Changes to an antibody Fv against 4a-hydroxytetrahydrobiopterin dehydratase

The target is 4a-hydroxytetrahydrobiopterin dehydratase from Bacteroidota: MWKESNNALYRKFEFKDFSEAFAFMTRVAMEAEKMNHHPRWTNVYNTVEVWLNTHDAGDTVTEKDHKLSARIDRLVKSE

The starting Fv, with VH and VL each numbered sequentially: VH: QVQLVQSGAEVKKPGSSVKVSCKASGGSKSGLIIHWVRQAPGQGLEWMGGILLSTGAADYNQRFKGRVTITADESTSTAYMELSSLRSEDTAVYYCARPNLELGASFAFAYWGQGTLVTVSS VL: DIVMTQTPLSLSVTPGQPASISCRSSQSLVFIDGANDLHWYLQKPGQSPQLLIYFASNRASGVPDRFSGSGSGTDFTLKISRVEAEDVGVYYCMQDEDSPRTFGQGTKLEIK

Every statement about binding here comes from assessing predicted structures, so both the structures and the outcomes are computed, not measured.

The first mutant, VH G104Y in CDR-H3, is predicted to bind about as well as the starting Fv. The glycine only grazes target R74, and the much larger tyrosine finds no lasting partner. Elsewhere, VH F107 loses contact with target E63, and VH D59 comes near that same negative charge. There seems to be room for a ring here but little for it to do, and G104 stays.

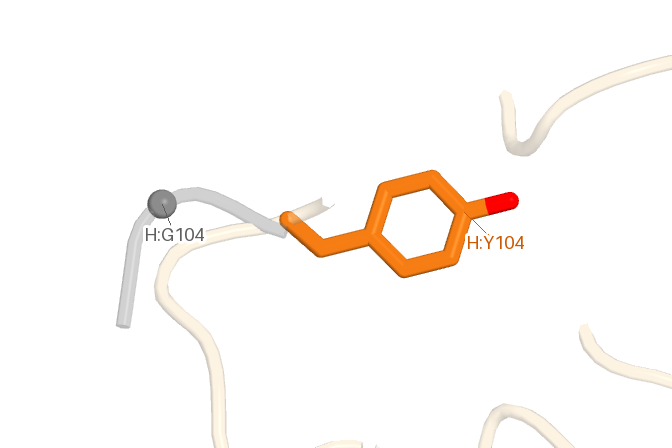
VH G104Y, with the old side chain in gray and the new one in orange; target residues, blue in the close-ups, are too distant to be drawn here. Each close-up shows one of several predicted models, with close polar atoms joined by dashes; only those that persist from model to model count as bonds in the text.

With VL F55W in CDR-L2, predicted binding is essentially unchanged. Phenylalanine and tryptophan both rest against target R74. An aromatic face suits the flat, positively charged end of an arginine, and the smaller ring apparently does the job already. The change is not kept.

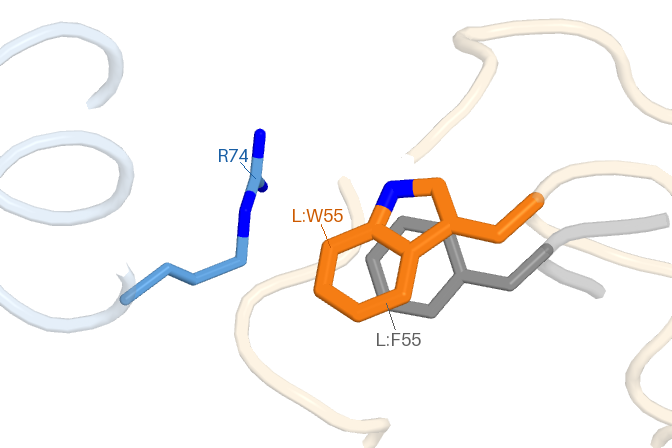
VL F55W with target R74.

VH F107L, in CDR-H3, is predicted to bind more weakly. The phenylalanine lies across target E63, H66 and K67, which are neighbors on one face of a helix. Leucine is still hydrophobic but lacks the broad, flat ring, which may be what this surface needs. The mutant cannot be placed reliably on the target, so that remains an inference. F107 is retained.

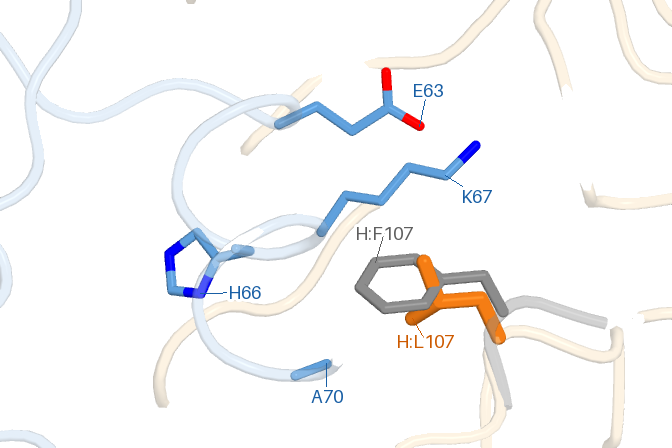
VH F107L with target E63, H66, K67 and A70.

The modelled interaction gets stronger with VH A105G, also in CDR-H3, and this mutant becomes the best design so far. Either residue makes only glancing contact with target A70, and the differences appear elsewhere. VH H35 gains a hydrogen bond to target E63, and the backbone of VL V30 gains one to target K34. Meanwhile, target R74 loses its packing against VL D33 and its salt bridge to VL D37. Glycine may give the loop enough freedom for the Fv to settle differently.

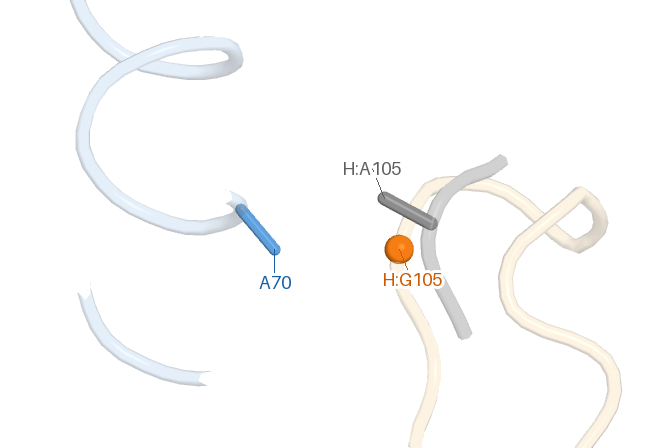
VH A105G beside target A70.

Adding VH G31E in CDR-H1 leaves predicted binding about where it was. Like the glycine, the glutamate just brushes target H66, and its charge finds no partner. VL F31 also loses contact with target R74, at no evident cost. The design keeps its glycine.

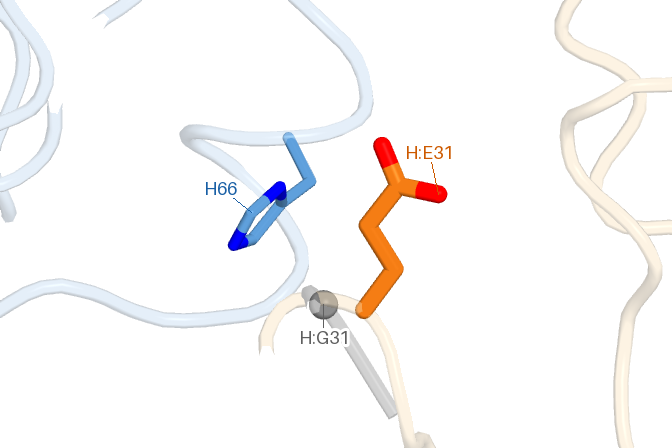
VH G31E beside target H66.

VL D33R reverses a charge in CDR-L1 and is expected to be about as strong a binder as the best design so far. The aspartate forms a salt bridge with target R74, whereas the arginine lies against target S78 and hydrogen-bonds to it. VL I32 picks up target R71, while VL F31 loses target E31 and VL F55 loses target R74. The gains and losses plausibly cancel, which suggests that this salt bridge is replaceable. D33 stays.

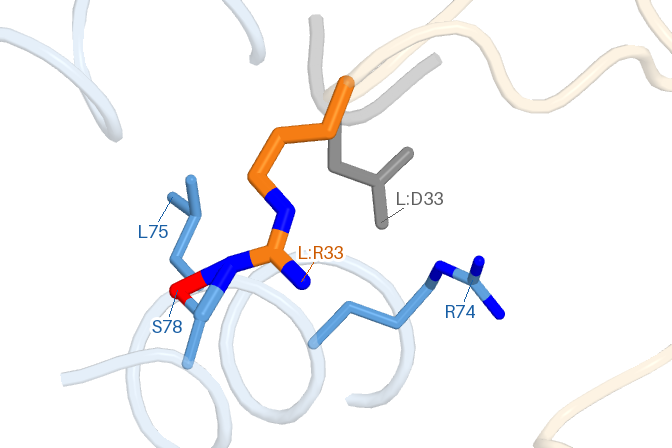
VL D33R with target R74, L75 and S78.

For VL R101N in CDR-L3, predicted binding is weaker. The arginine makes a salt bridge with target E63, but the shorter, neutral asparagine holds no consistent contact. VH D59 now sits near target E63, putting two acids together, and the VL V30 backbone bond to target K34 disappears. VL D33 and D37 recover their earlier contacts with target R74, apparently without making up the difference. Target E63 seems to need a positive partner, and R101 is kept.

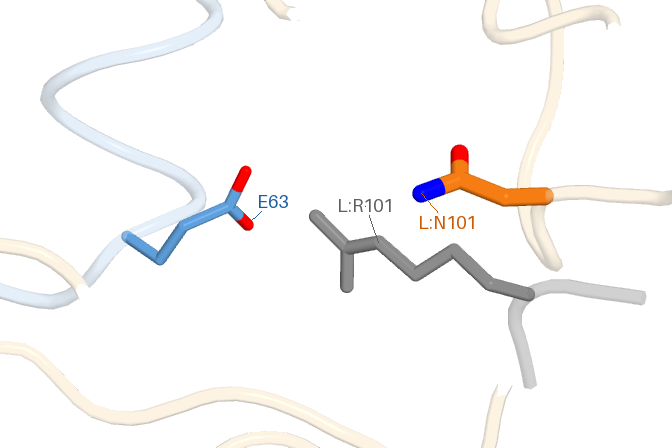
VL R101N with target E63.

VH F107Y, back in CDR-H3, is predicted to bind far worse and is dropped. The only addition is a hydroxyl on the ring that covers target E63, H66 and K67, yet no dependable bound arrangement emerges. Perhaps the ring tip has no spare room, or the hydroxyl would be buried without a hydrogen-bond partner. Without a trustworthy structure, these explanations cannot be separated.

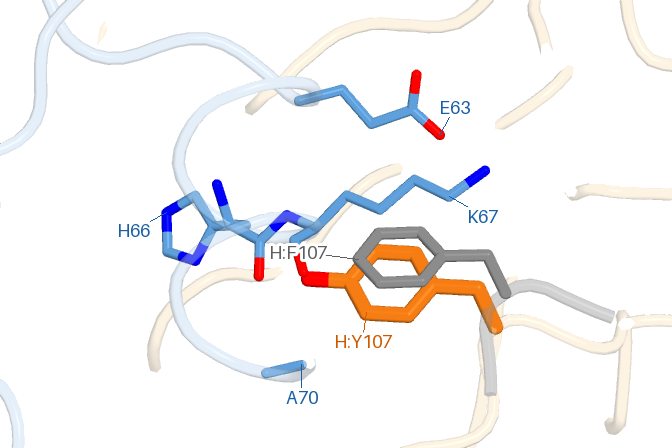
VH F107Y with target E63, H66, K67 and A70.

With VH F107D at the same position, the modelled interaction gets much weaker. Again the placement of the Fv is too uncertain to read contacts from. Aspartate could in principle pair with target K67, but it removes the ring and would put a negative charge near target E63. Together with leucine and tyrosine, it suggests a site that wants a side chain both flat and nonpolar, so phenylalanine remains.

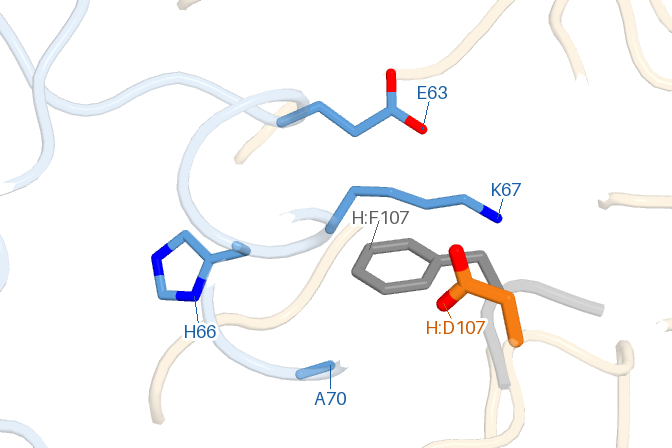
VH F107D with target E63, H66, K67 and A70.

VH S30Y in CDR-H1 is predicted to bind more tightly, and it joins VH A105G in the best design so far. The serine has no persistent contact with the target, while the tyrosine reaches target H66 and lies against it. No other contacts shift, so the likely source of the gain is the added packing between an aromatic ring and the histidine.

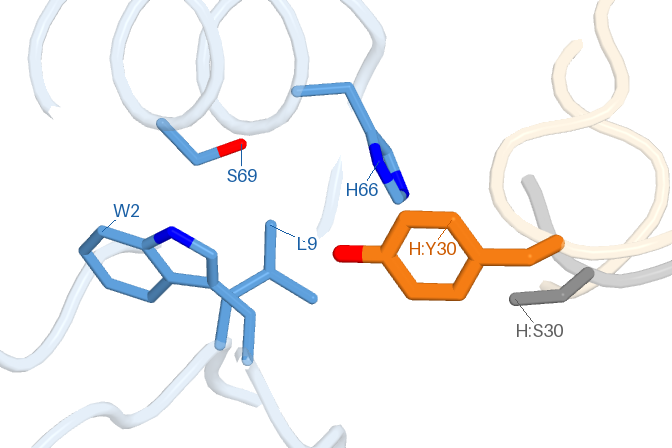
VH S30Y among target W2, L9, H66 and S69.

Predicted binding is stronger with VL F31L in CDR-L1, and this change is carried forward too. The phenylalanine touches target E31, K34 and R71, of which the leucine keeps only R71. Its neighbor VL I32 takes over the contact with target K34, and VL D37 loses a salt bridge to target K67. These contacts do not readily explain the gain, though a smaller side chain may let the loop sit more comfortably.

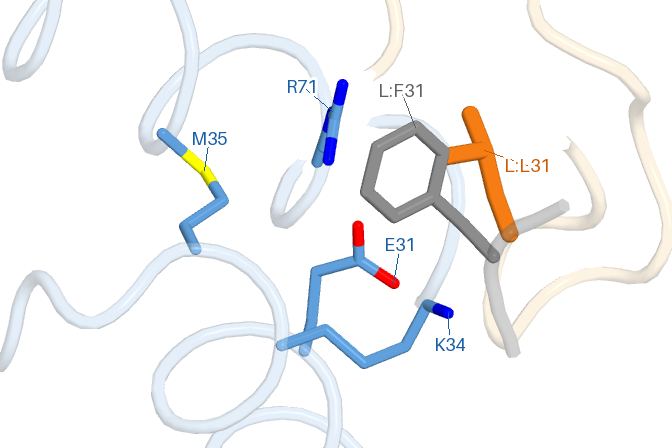
VL F31L among target E31, K34, M35 and R71.

The CDR-L2 mutant VL F55D is expected to be a weaker binder. One might imagine an aspartate pairing with target R74, but it makes no stable contact, and the ring that rested on the arginine is gone. The VH G104 backbone also loses a hydrogen bond to target R74, and VL I32 comes away from target R27 and K34, although VL E97 gains a salt bridge to target R71. Since tryptophan is tolerated here, an aromatic surface appears more useful than an opposite charge. F55 stays.

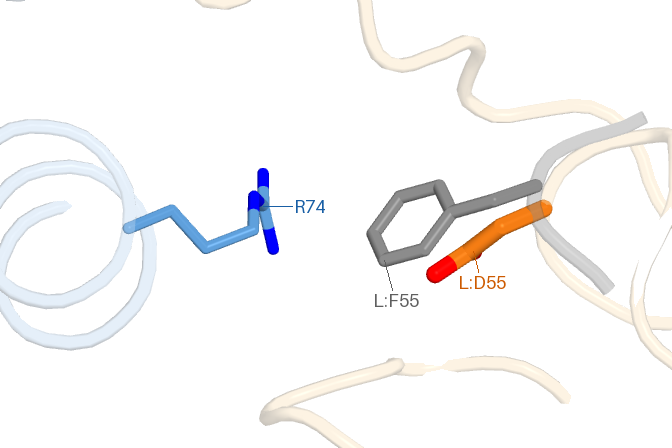
VL F55D with target R74.

VL E97W in CDR-L3 makes little difference to predicted binding. The glutamate's salt bridge with target K34 gives way to tryptophan packing against the same lysine, and VH H35 loses its hydrogen bond to target E63. Lysine offers both a charged tip and a hydrocarbon stem, and engaging either seems to serve about equally well. The change is not carried forward.

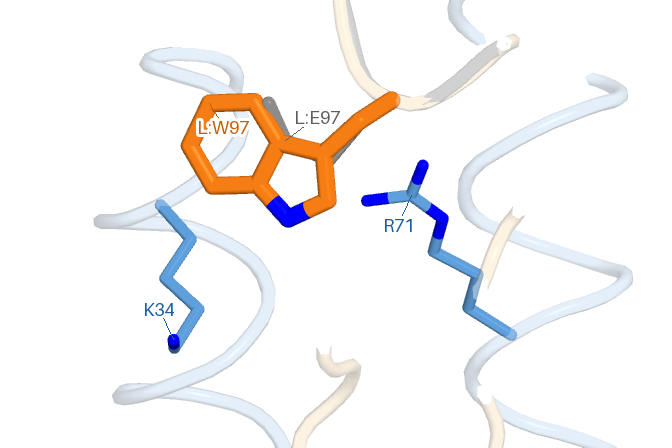
VL E97W with target K34 and R71.

One position earlier in CDR-L3, VL D96Y is predicted to bind better, making it the best design so far. The aspartate has a salt bridge and a backbone hydrogen bond to target K67. Tyrosine gives up the salt bridge but keeps the backbone bond, lies along target E63 and K67, and hydrogen-bonds to E63. Around it, VL E97 gains a backbone hydrogen bond to target K67 and a salt bridge to target R71, and VH F107 trades target E63 for A70. Target E63 also loses its bond to VH H35 but no longer has the acidic VH D59 close by. The combination of ring packing and a well-placed hydroxyl probably outweighs the lost charge pair.

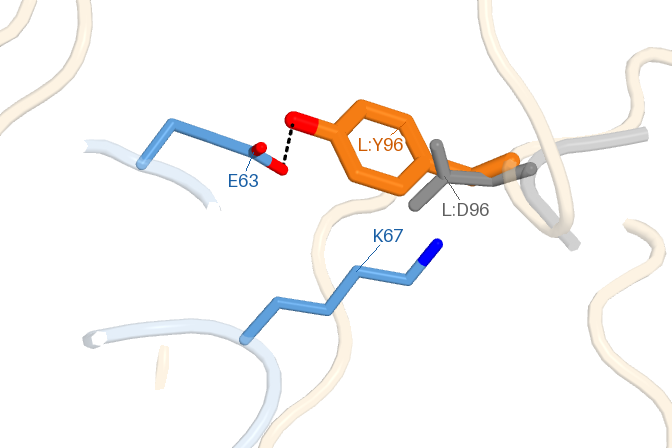
VL D96Y with target E63 and K67.

With VH G31F in CDR-H1, the modelled interaction gets weaker. The phenylalanine makes real contact with target H66, which the glycine hardly reaches, but VH F107 loses its contact with target A70. Glutamate was tolerated here in an earlier background, so glycine itself is probably not required. More likely, a bulky ring next to VH Y30 disturbs the fit along the target helix. The change is dropped.

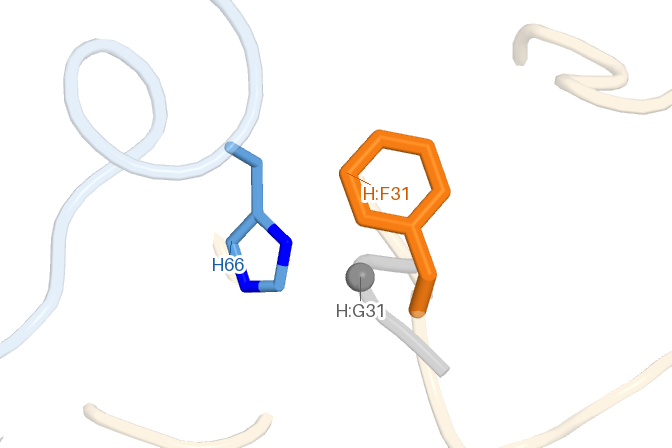
VH G31F beside target H66.

VL I32W in CDR-L1 is predicted to bind more weakly. The isoleucine nestles among target M30, E31, K34 and L75, with a backbone hydrogen bond to E31. Tryptophan keeps that bond, still touches target M30 and E31, and adds a hydrogen bond to the M30 backbone. However, it loses target K34 and L75, and VL L31 comes off target R71. The large ring seems to fit this patch less well than the compact, branched side chain, so I32 stays.

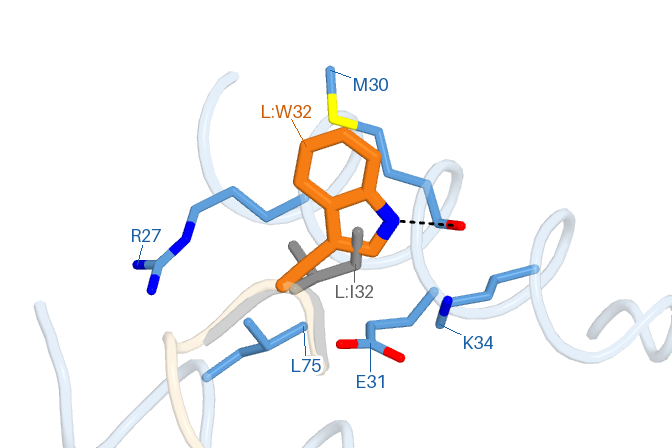
VL I32W among target R27, M30, E31, K34 and L75.

The best design overall carries VH S30Y/A105G and VL F31L/D96Y. It is predicted to bind far better than the starting Fv, and its interface is modelled with confidence. Its sequence is: VH: QVQLVQSGAEVKKPGSSVKVSCKASGGSKYGLIIHWVRQAPGQGLEWMGGILLSTGAADYNQRFKGRVTITADESTSTAYMELSSLRSEDTAVYYCARPNLELGGSFAFAYWGQGTLVTVSS VL: DIVMTQTPLSLSVTPGQPASISCRSSQSLVLIDGANDLHWYLQKPGQSPQLLIYFASNRASGVPDRFSGSGSGTDFTLKISRVEAEDVGVYYCMQYEDSPRTFGQGTKLEIK

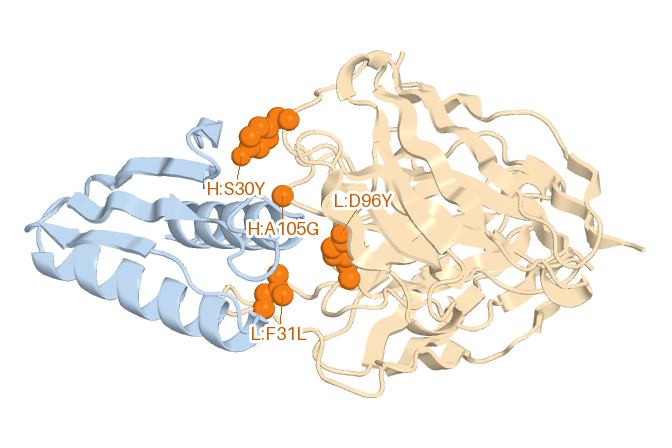
The whole final complex, with the target in pale blue, the Fv in pale orange, and VH S30Y/A105G and VL F31L/D96Y as orange spheres.

For this target, the predictions favor aromatic side chains along the helical face formed by target E63, H66, K67 and A70. VH 107 is the most demanding position tested, preferring phenylalanine to leucine and strongly preferring it to tyrosine or aspartate. Tyrosines suit VH 30 and VL 96, and arginine at VL 101 supplies a countercharge for target E63. Glycine is favored over alanine at VH 105. VH I33, L52, T55 and A57 cover target E63 and the adjoining V61 and T62, though no mutant tests them.

On the other side of the site, the predictions favor medium-sized aliphatic residues at VL 31 and 32, leucine and isoleucine respectively, and an aromatic ring at VL 55 against target R74. The acidic VL D33, D37 and E97 meet the basic patch of target K34, R71 and R74, but D33 and E97 can each be exchanged for a residue making other contacts with little predicted effect. The things to avoid are replacing VH F107, removing the charge at VL 101, putting an acid at VL 55, and adding large rings at VH 31 or VL 32, where a new local contact comes with lost packing nearby.